The starting design is a 94-residue minibinder against a ParB/Sulfiredoxin domain-containing protein from Chitinophaga; the sequence shown may be one domain of it. Structures and binding outcomes on this page all come from computer prediction, and none has been measured. Numbering runs sequentially along each chain.

Target sequence: MEFEKADNTIHDDLIVKYTGKSIEELKSIIPKWAWGRNKSKLLDISQSVKEGRYAVKLVAPLSLMKLADFYEVDCSSLFTGEKLNDFRIARILDRWENKQFVDPPSINLSNNRKQIVFQDGRHRAKISFLLEYKEIPLAIDIDDLQEIVVLFKLAGTII

Starting design: MEIYIFKLRGIKFELYVPDDKDEKASLEIYLEDGQPMGLSAALKDDEERVKYLEDLVEELRKEGFKVDLADFLRGYRKAGPHSSEYNFFVHKED

Co-folded model of the target and the binder:
Amino acid sequence: MEFEKADNTIHDDLIVKYTGKSIEELKSIIPKWAWGRNKSKLLDISQSVKEGRYAVKLVAPLSLMKLADFYEVDCSSLFTGEKLNDFRIARILDRWENKQFVDPPSINLSNNRKQIVFQDGRHRAKISFLLEYKEIPLAIDIDDLQEIVVLFKLAGTII
Amino acid sequence: MEIYIFKLRGIKFELYVPDDKDEKASLEIYLEDGQPMGLSAALKDDEERVKYLEDLVEELRKEGFKVDLADFLRGYRKAGPHSSEYNFFVHKED
Repeated sequence: MEFEKADNTIHDDLIVKYTGKSIEELKSIIPKWAWGRNKSKLLDISQSVKEGRYAVKLVAPLSLMKLADFYEVDCSSLFTGEKLNDFRIARILDRWENKQFVDPPSINLSNNRKQIVFQDGRHRAKISFLLEYKEIPLAIDIDDLQEIVVLFKLAGTII
Repeated sequence: MEIYIFKLRGIKFELYVPDDKDEKASLEIYLEDGQPMGLSAALKDDEERVKYLEDLVEELRKEGFKVDLADFLRGYRKAGPHSSEYNFFVHKED
């Protein structure tokens, strides 16, 4: 195994670049989702989408904040001062400023089927809520689609 | 926080170990330059992913990390195969 201890400052410049921006500057960054006309830009979920494993729907980020488990992600502020959170947020914003795409967040149901959980995309959803995006694409595991739609309807949101 | 970078059989990781041993470490997986990806992008079969993760824990132990395999696999199961990050307890023995 190749193994090294890195300098603990390797992400600091990227963090400072984005934590130094005002909320207005951050909101001016245009999100680039690998969906719709840019579906060819899918990375992680590309093969699963080709196989019909997801239904992708446009949702308001607030709906995810109400219904999904953001396990181990603090959604109370965009940058929390915790280095790893701030790096992950900064990295997504930097991708968008460099005209690179991100996959839609993906969700399914927990094992007890009572909780919506992320397969991936908690930080992308966090950004979307806190920067007040109107709608984002959301990949919903096809096996759970019908039940998840019911949960959204019960919460008074349209999916 | 200490940052470790390593590669095992073509899959790159960054491990973030907090100074407070009561906090969980985070393992980030990179299957492609510049973007984190889940193990499912490289290893389709769950048995194969679990065996790989068992091997990874053993390699971390060789580097002097104290890692409980059951806790590590719980972190994997909670995050799932599509997640680029897993959270678990790890400390380096002095």

In the predicted complex, the binder's first strand (residues 2 to 7) lies along the target's N-terminal strand, with backbone hydrogen bonds to target Glu2, Glu4 and Ala6. Its side chains meet target Met1, Phe3, Lys5 and Ala6. Strands 2 and 3 present polar groups to target His11, Arg88 and Arg91, the loop around Gln35 reaches target Leu43, and helix 1 rests Glu59 and Glu63 near target Met1 and Phe3. Glu85, on strand 4, pairs with target Arg88 and Arg122. Below, "the template" is the best design so far, and each mutant is compared with it.

The first mutant has three swaps: asparagine in place of Ile5, phenylalanine in place of Leu8 and lysine in place of Glu85. Ile5 sits on strand 1 against target Ala6, Leu8 has no lasting contact, and Glu85 makes salt bridges to target Arg88 and Arg122. In this variant, the binder's predicted hold on the target is much weaker, and the template stays. The model doesn't settle on a pose it trusts, so new contacts can't be read. Lysine at 85 probably contributes, since it sets positive charge against two arginines, but the three swaps aren't separated.

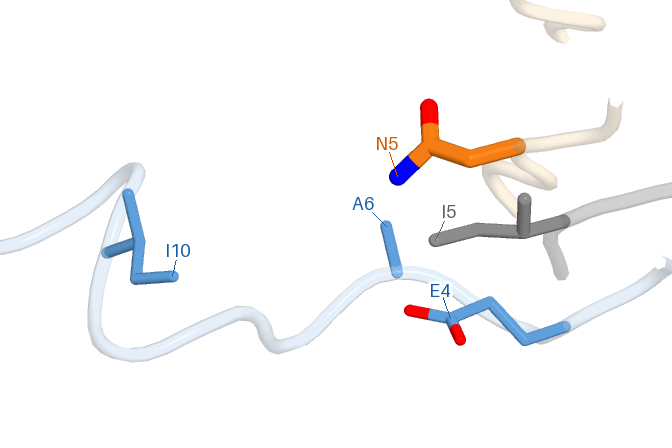
Asparagine in place of Ile5, with target Glu4, Ala6 and Ile10; the old side chain is gray, the new one orange and the target's residues blue. Only one of the repeated predictions is pictured each time, with dashes for its possible hydrogen bonds; some don't hold up in repeat predictions, and the text doesn't count them.

The next mutant puts asparagine in place of Lys12 and aspartate in place of Glu28. Lys12, on strand 2, touches nothing steadily. Glu28, on strand 3, forms salt bridges with target Arg88 and Arg91. The entry for this pair lists its predicted effect on binding as favorable, and the mutant becomes the template. Asp28 keeps the pairing with Arg88 but not the one with Arg91, and Asn12 still touches nothing. In the loops, Ser40 now hydrogen-bonds target Asp44, Ala41 packs against the same residue, and His82 hydrogen-bonds target Tyr54. These added contacts may explain the gain, though neither swap touches them directly.

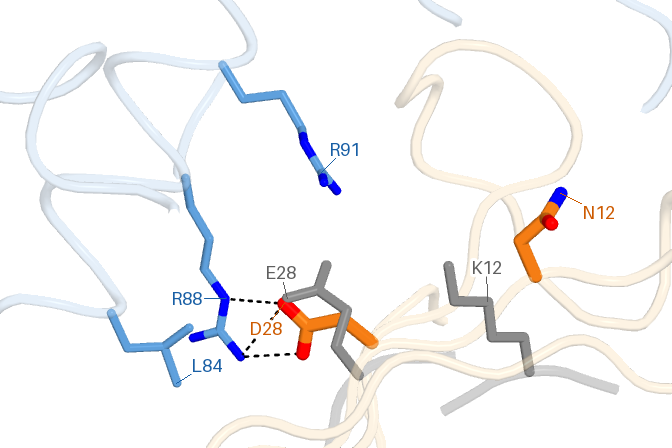
Aspartate in place of Glu28 and asparagine in place of Lys12, with target Leu84, Arg88 and Arg91.

On this template, aspartate goes in place of Ser40 and tyrosine in place of Glu59. Ser40 is the loop residue that hydrogen-bonds target Asp44; Glu59, on helix 1, lies against target Met1. The outcome for engagement of the target is a large predicted loss, so the template stays. Asp40 has no steady contact, while Tyr59 moves onto target Phe3. Phe6 loses Met1, and Lys7 loses its backbone hydrogen bond to target Glu2. One likely factor is that Asp40 brings a negative charge towards the negative Asp44.

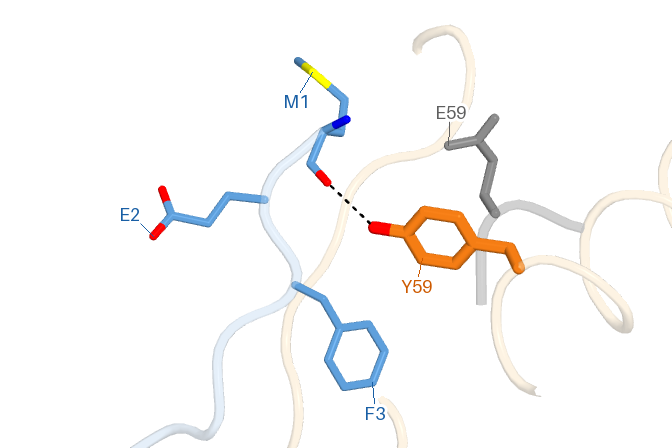
Tyrosine in place of Glu59, with target Met1, Glu2 and Phe3.

The same template next takes histidine in place of Ile5 and glutamate in place of Gly34. Ile5 packs on target Ala6 and shares a backbone hydrogen bond with Glu4; Gly34, in a loop, only grazes target Arg91 and Arg95. The consequence for complex formation, as modelled, is a large loss, and the template is kept. His5 holds both of the old contacts and Glu34 merely brushes Arg95, but Glu14 and Tyr16 lose their hydrogen bonds to target His11. Histidine is more polar than isoleucine, which may suit this greasy spot poorly; the pairing leaves Glu34's share unknown.

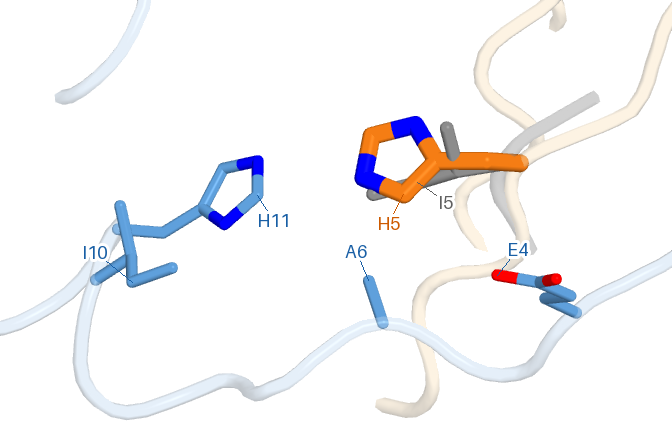
Histidine in place of Ile5, with target Glu4, Ala6, Ile10 and His11.

Another mutant carries valine in place of Tyr30 and asparagine in place of Lys44. In this template Tyr30, on strand 3, just grazes target Arg91, and Lys44, in a loop, just grazes target Gln47. Predicted affinity class: unaltered, or near enough, and the template is retained. Val30 grazes Arg91 as before, and Asn44 touches nothing steadily. Leu31 gains packing on target Leu43 and Glu63 on Met1, while Glu14 loses its hydrogen bond to His11. With so little contact at either position beforehand, there is probably little to lose.

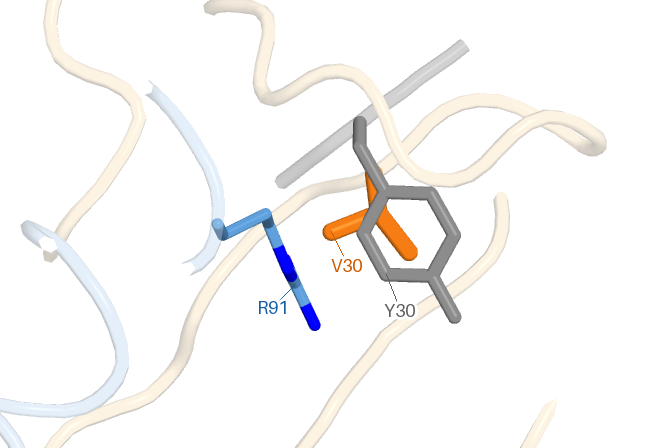
Valine in place of Tyr30, with target Arg91.

Next come aspartate in place of Tyr16 and leucine in place of Gln35. Tyr16, on strand 2, hydrogen-bonds target His11 and packs on His11 and Leu84. Gln35, in a loop, hydrogen-bonds and packs on target Arg95. With both swaps, the predicted affinity of the binder for the target falls a long way, and the template is unchanged. Asp16 keeps only Leu84, and Leu35 turns to target Leu43. Asp28 picks up a salt bridge with Arg91, which evidently doesn't compensate. The likely cost is lost polar contact, since leucine can't hydrogen-bond Arg95 through its side chain.

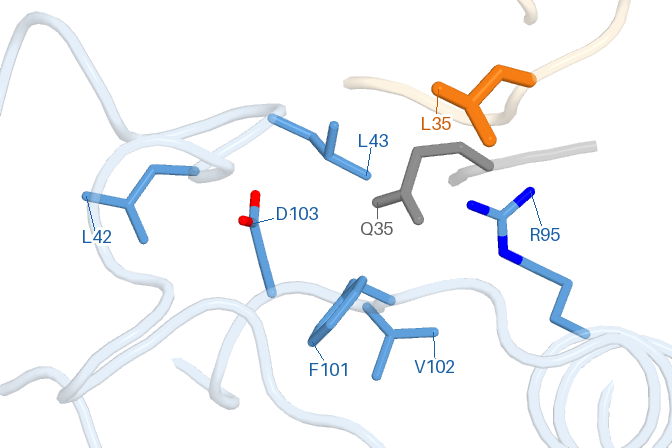
Leucine in place of Gln35, with target Leu42, Leu43, Arg95, Phe101, Val102 and Asp103.

This mutant has histidine in place of Phe6 and valine in place of Ala41. Phe6, on strand 1, packs between target Met1 and Phe3; Ala41, in a loop, packs on target Asp44. In the double variant, the binder's hold on the target is predicted to be far weaker, and the template stays put. No trustworthy pose comes out, so the new contacts are unknown. Histidine is more polar than phenylalanine and may be a poor partner for Met1 and Phe3, but valine at 41 isn't ruled out as a cause.

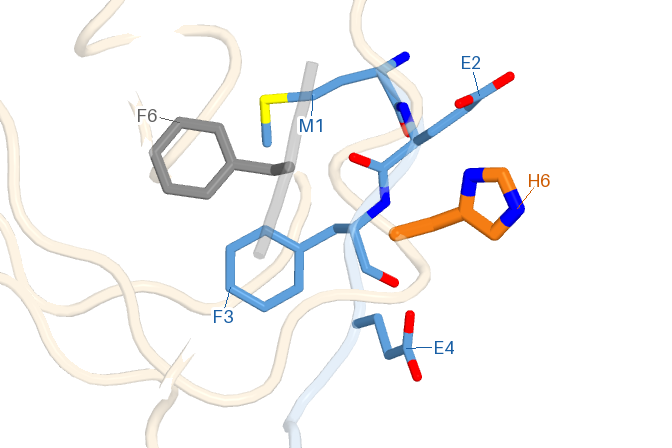
Histidine in place of Phe6, with the variant laid onto the earlier design's pose, beside target Met1, Glu2, Phe3 and Glu4.

Two neighbours on strand 1 change together here: leucine in place of Ile5 and leucine in place of Phe6. Ile5 packs on target Ala6, and Phe6 on target Met1 and Phe3. The entry for the pair lists its effect on predicted binding as favorable, and it becomes the new template. Leu5 keeps its backbone hydrogen bond to Glu4 and packs on Glu4 as well as Ala6. Leu6 covers the same Met1 and Phe3, and Lys7 adds packing on target Glu2. Both positions stay hydrophobic, which probably suits these neighbours; which leucine matters more is open.

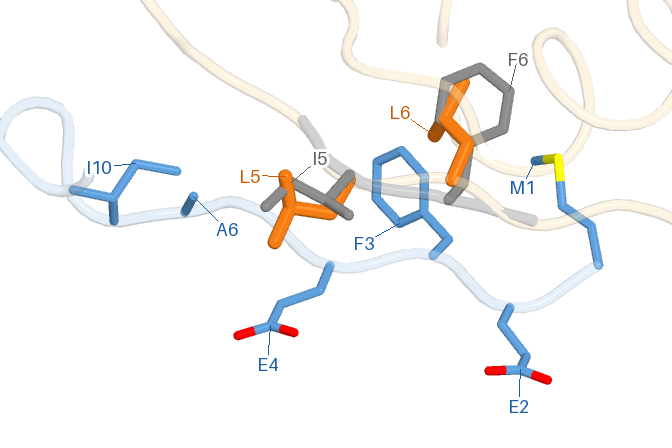
Leucine in place of Ile5 and leucine in place of Phe6, with target Met1, Glu2, Phe3, Glu4, Ala6 and Ile10.

From the new template, lysine goes in place of Leu6, aspartate in place of Ser26 and glutamine in place of Lys44. Leu6 packs on target Met1 and Phe3, Ser26 on strand 3 hydrogen-bonds target Arg88, and Lys44 grazes Gln47. The outcome for engagement of the target is a large loss by prediction, and the template stands. Lys6 still lies on Met1 and Phe3 and hydrogen-bonds the backbone of Met1, while Asp26 gains a salt bridge with Arg88. Lys7, however, loses its contacts with Glu2. A charged side chain between Met1 and Phe3 is the probable weak point, though three swaps are in play.

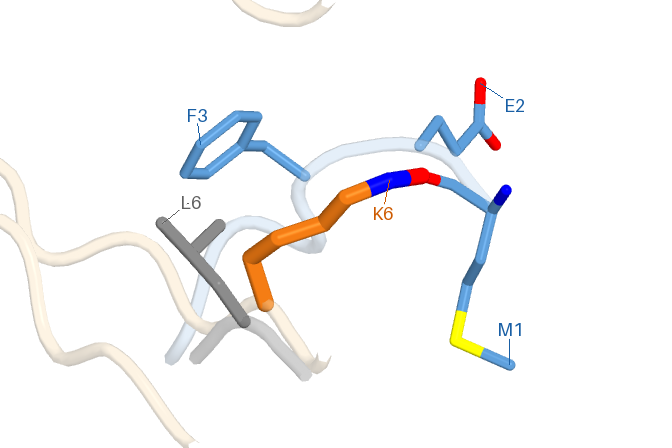
Lysine in place of Leu6, with target Met1, Glu2 and Phe3.

The following mutant has lysine in place of Asp33 and tyrosine in place of Leu56. Asp33, in a loop, binds target Arg95 through a salt bridge and a backbone hydrogen bond; Leu56, on helix 1, only brushes target Met1. The modelled consequence for complex formation is a loss, and the template is not replaced. Lys33 has no steady contact. Tyr56 does pack on Met1, and Glu85 gains a hydrogen bond to target His123, without rescuing the result. Lysine and Arg95 are both positive, so repulsion probably replaces attraction.

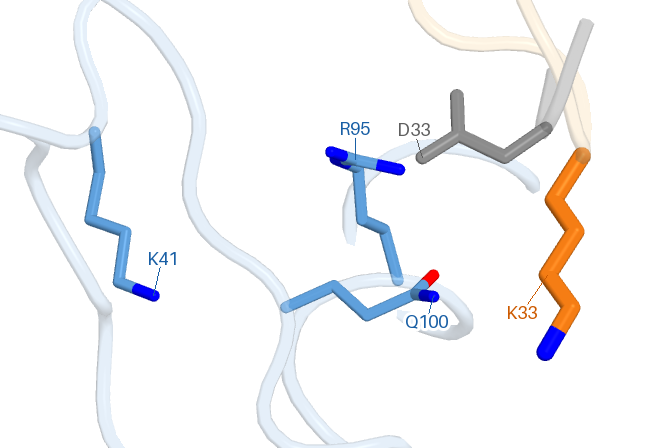
Lysine in place of Asp33, with target Lys41, Arg95 and Gln100.

Three small swaps come next: aspartate in place of Glu2, glutamate in place of Asp22 and alanine in place of Leu31. Glu2, on strand 1, packs on target Lys5 and forms a salt bridge with it. Asp22 touches nothing steadily, and Leu31 grazes target Leu43. Predicted affinity class: improved, and this mutant takes over as the template. Asp2 keeps both contacts with Lys5, as its unchanged negative charge would allow. Met37 and Ala41 now pack on Leu43, and Gly38 gives a backbone hydrogen bond to Asp44. The contacts don't show which swap brings the gain.

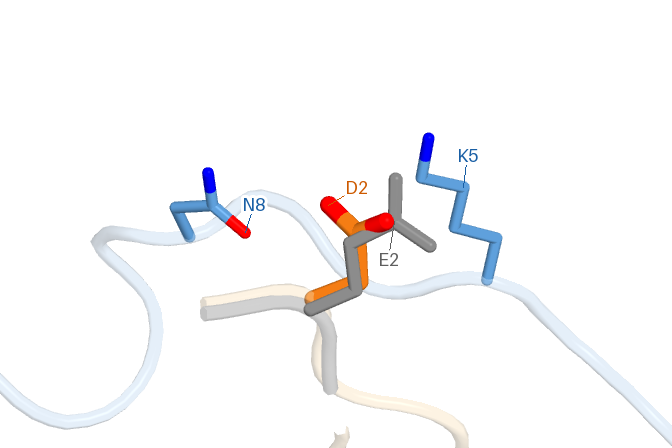
Aspartate in place of Glu2, with target Lys5 and Asn8.

On the updated template, leucine goes in place of Tyr16 and valine in place of Glu63. Tyr16 hydrogen-bonds target His11 and packs on His11 and Leu84; Glu63, on helix 1, packs on target Phe3. With these two, the binder's predicted affinity for the target drops steeply, so the template remains. Leu16 retains only Leu84. Val63 packs on Met1 as well as Phe3, yet Tyr30 loses its contacts with Arg91. Leucine has no side-chain group to hydrogen-bond His11, a likely part of the loss.

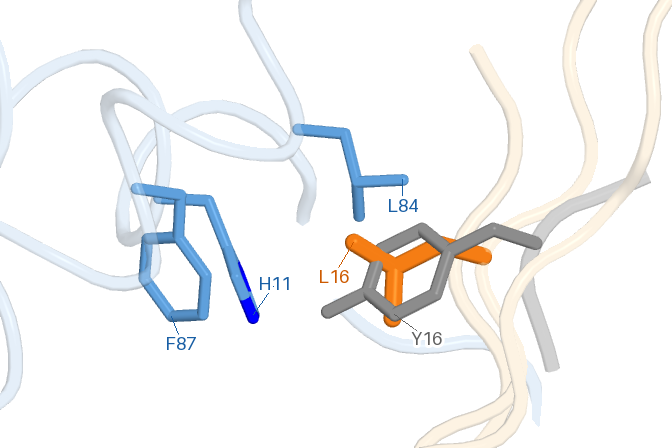
Leucine in place of Tyr16, with target His11, Leu84 and Phe87.

Here isoleucine replaces Leu6 and lysine replaces His82. Leu6 packs on target Met1 and Phe3. His82, in a loop, hydrogen-bonds target Asp44 and Tyr54 and packs on Gln119. In the double variant, the binder's hold on the target is predicted to be about the same, and the template is kept. Ile6 makes the same two contacts. Lys82 holds Tyr54 and Gln119 and exchanges Asp44 for Ser48, while Ser40 loses Asp44. Isoleucine is as greasy as leucine, which probably explains why position 6 takes it.

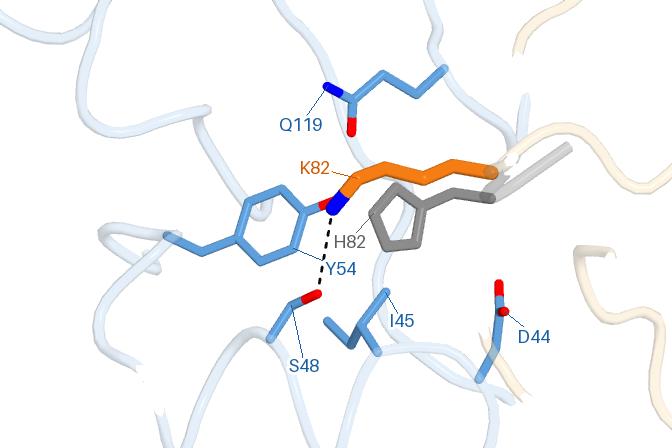
Lysine in place of His82, with target Asp44, Ile45, Ser48, Tyr54 and Gln119.

This mutant combines histidine in place of Lys7, phenylalanine in place of Tyr16 and aspartate in place of Gly34. Lys7 pairs with target Glu2 through the backbone and packs on it, Tyr16 holds His11 and Leu84 as before, and Gly34 grazes Arg91 and Arg95. The entry for the trio lists its predicted effect on binding as strongly unfavorable; the template doesn't change. His7 and Asp34 keep the old contacts. Phe16 packs on His11, Leu84 and Phe87 but loses the hydrogen bond to His11, as expected for a ring without a hydroxyl. That is a plausible cause, not an isolated one.

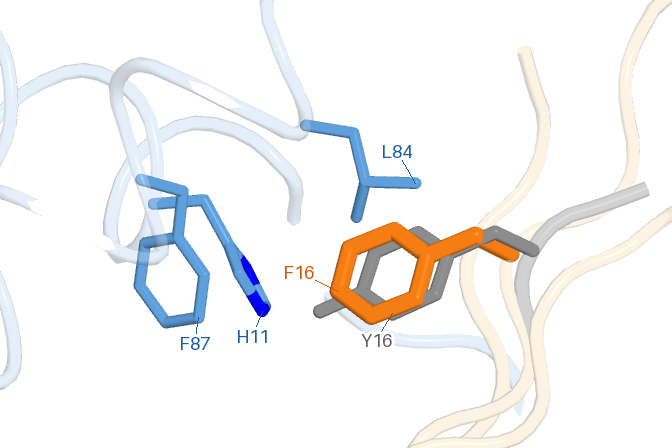
Phenylalanine in place of Tyr16, in the mutant that also changes Lys7 and Gly34, with target His11, Leu84 and Phe87.

Phenylalanine in place of Tyr16 returns, now with isoleucine in place of Tyr30. Tyr16 has its usual contacts with His11 and Leu84, and in this template Tyr30 hydrogen-bonds and packs on target Arg91. The outcome for engagement of the target is a predicted loss, and the template holds. Phe16 packs on Leu84 and Phe87, Ile30 only skims Arg91, and Glu14 loses its hydrogen bond to His11. Both new side chains lack the hydroxyl of tyrosine, so the missing polar contacts are the likely reason.

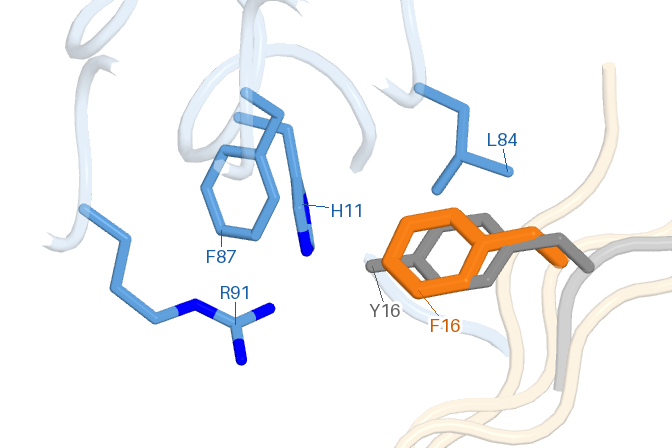
Phenylalanine in place of Tyr16, in the mutant that also changes Tyr30, with target His11, Leu84, Phe87 and Arg91.

Isoleucine in place of Tyr4 and leucine in place of Tyr30 make the next mutant. Tyr4, on strand 1, packs on target Phe3 and Lys5; Tyr30 hydrogen-bonds and packs on Arg91. The consequence for complex formation is, in the model, a loss, leaving the template as it is. Ile4 touches the same two residues as Tyr4. Leu30 scarcely meets Arg91, Glu14 loses a salt bridge with Arg91, and Asp33 loses its backbone hydrogen bond to Arg95. The weaker hold on the arginines probably matters, though a cost from Ile4 can't be excluded.

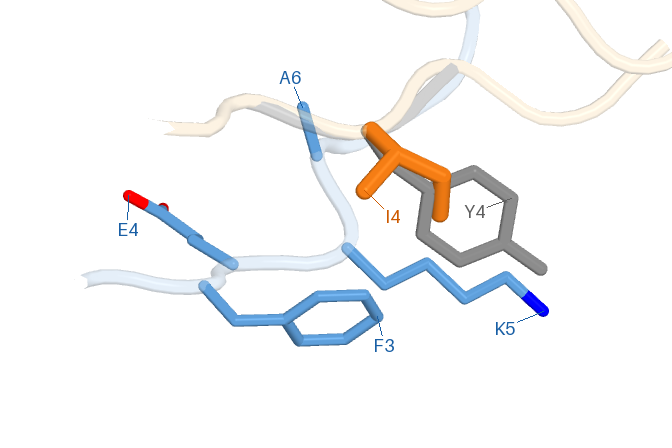
Isoleucine in place of Tyr4, with target Phe3, Glu4, Lys5 and Ala6.

A further mutant has alanine in place of Lys44 and lysine in place of Pro81. Both are loop residues: Lys44 has no steady contact in this template, and Pro81 just grazes target Asp44. Predicted affinity class: essentially unaltered, so the template is not replaced. Ala44 touches nothing steadily, and Lys81 skims Asp44 and Ser48. His82 adds contacts with Ile45, Ser48 and Tyr54, with no clear benefit. Neither swap disturbs a firm contact, which fits the flat result.

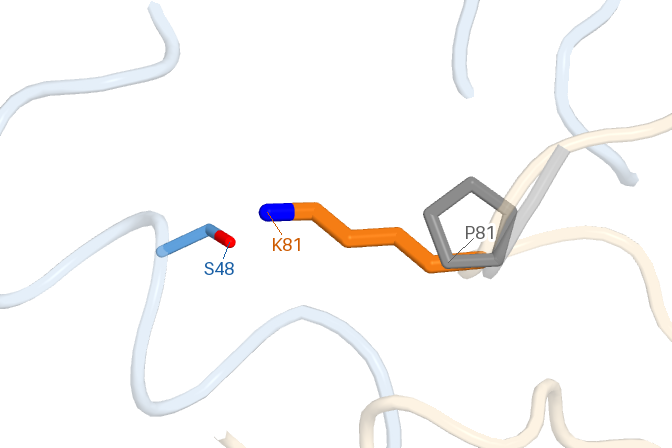
Lysine in place of Pro81, with target Ser48.

The best design is therefore the template made by the swaps at 12 and 28, then 5 and 6, then 2, 22 and 31. It is predicted to bind far better than the starting design.

Final design: MDIYLLKLRGINFELYVPDDKEEKASLDIYAEDGQPMGLSAALKDDEERVKYLEDLVEELRKEGFKVDLADFLRGYRKAGPHSSEYNFFVHKED

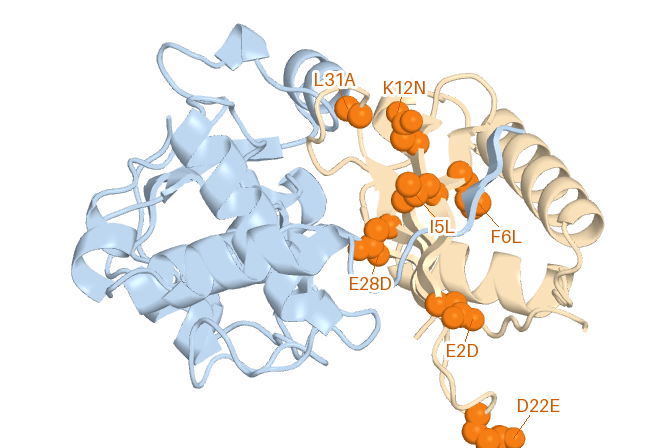
The whole final complex, with the target in pale blue, the binder in pale orange and the side chains that differ from the start as orange spheres.

What this target wants, according to the predictions, is a greasy first strand flanked by well-placed polar and negative groups. Positions 5 and 6 favor aliphatic side chains against target Met1, Phe3 and Ala6: leucine at both does well, isoleucine at 6 is tolerated, and every mutant with a polar or charged residue at either does far worse, always alongside other swaps. Position 2 suits a negative side chain facing target Lys5.

Position 16 favors tyrosine, which packs and also hydrogen-bonds target His11; aspartate, leucine and phenylalanine all appear in losing mutants, never alone. Tyr30 is less certain, since valine there is neutral in an earlier template, while isoleucine and leucine accompany losses once Tyr30 holds Arg91.

The target's arginines, 88, 91, 95 and 122, call for negative or hydrogen-bonding partners: aspartate at 28 and 33, glutamate at 85, serine at 26 and glutamine at 35. Lysine at 33 or 85 is best avoided, and so, probably, is extra negative charge at 40, close to target Asp44. More acid isn't automatically better: aspartate at 26 and glutamate at 34 both appear in much weaker mutants. Positions 44, 81 and 82 look permissive for the swaps in the neutral mutants, and are reasonable places to vary when the main contacts should stay intact.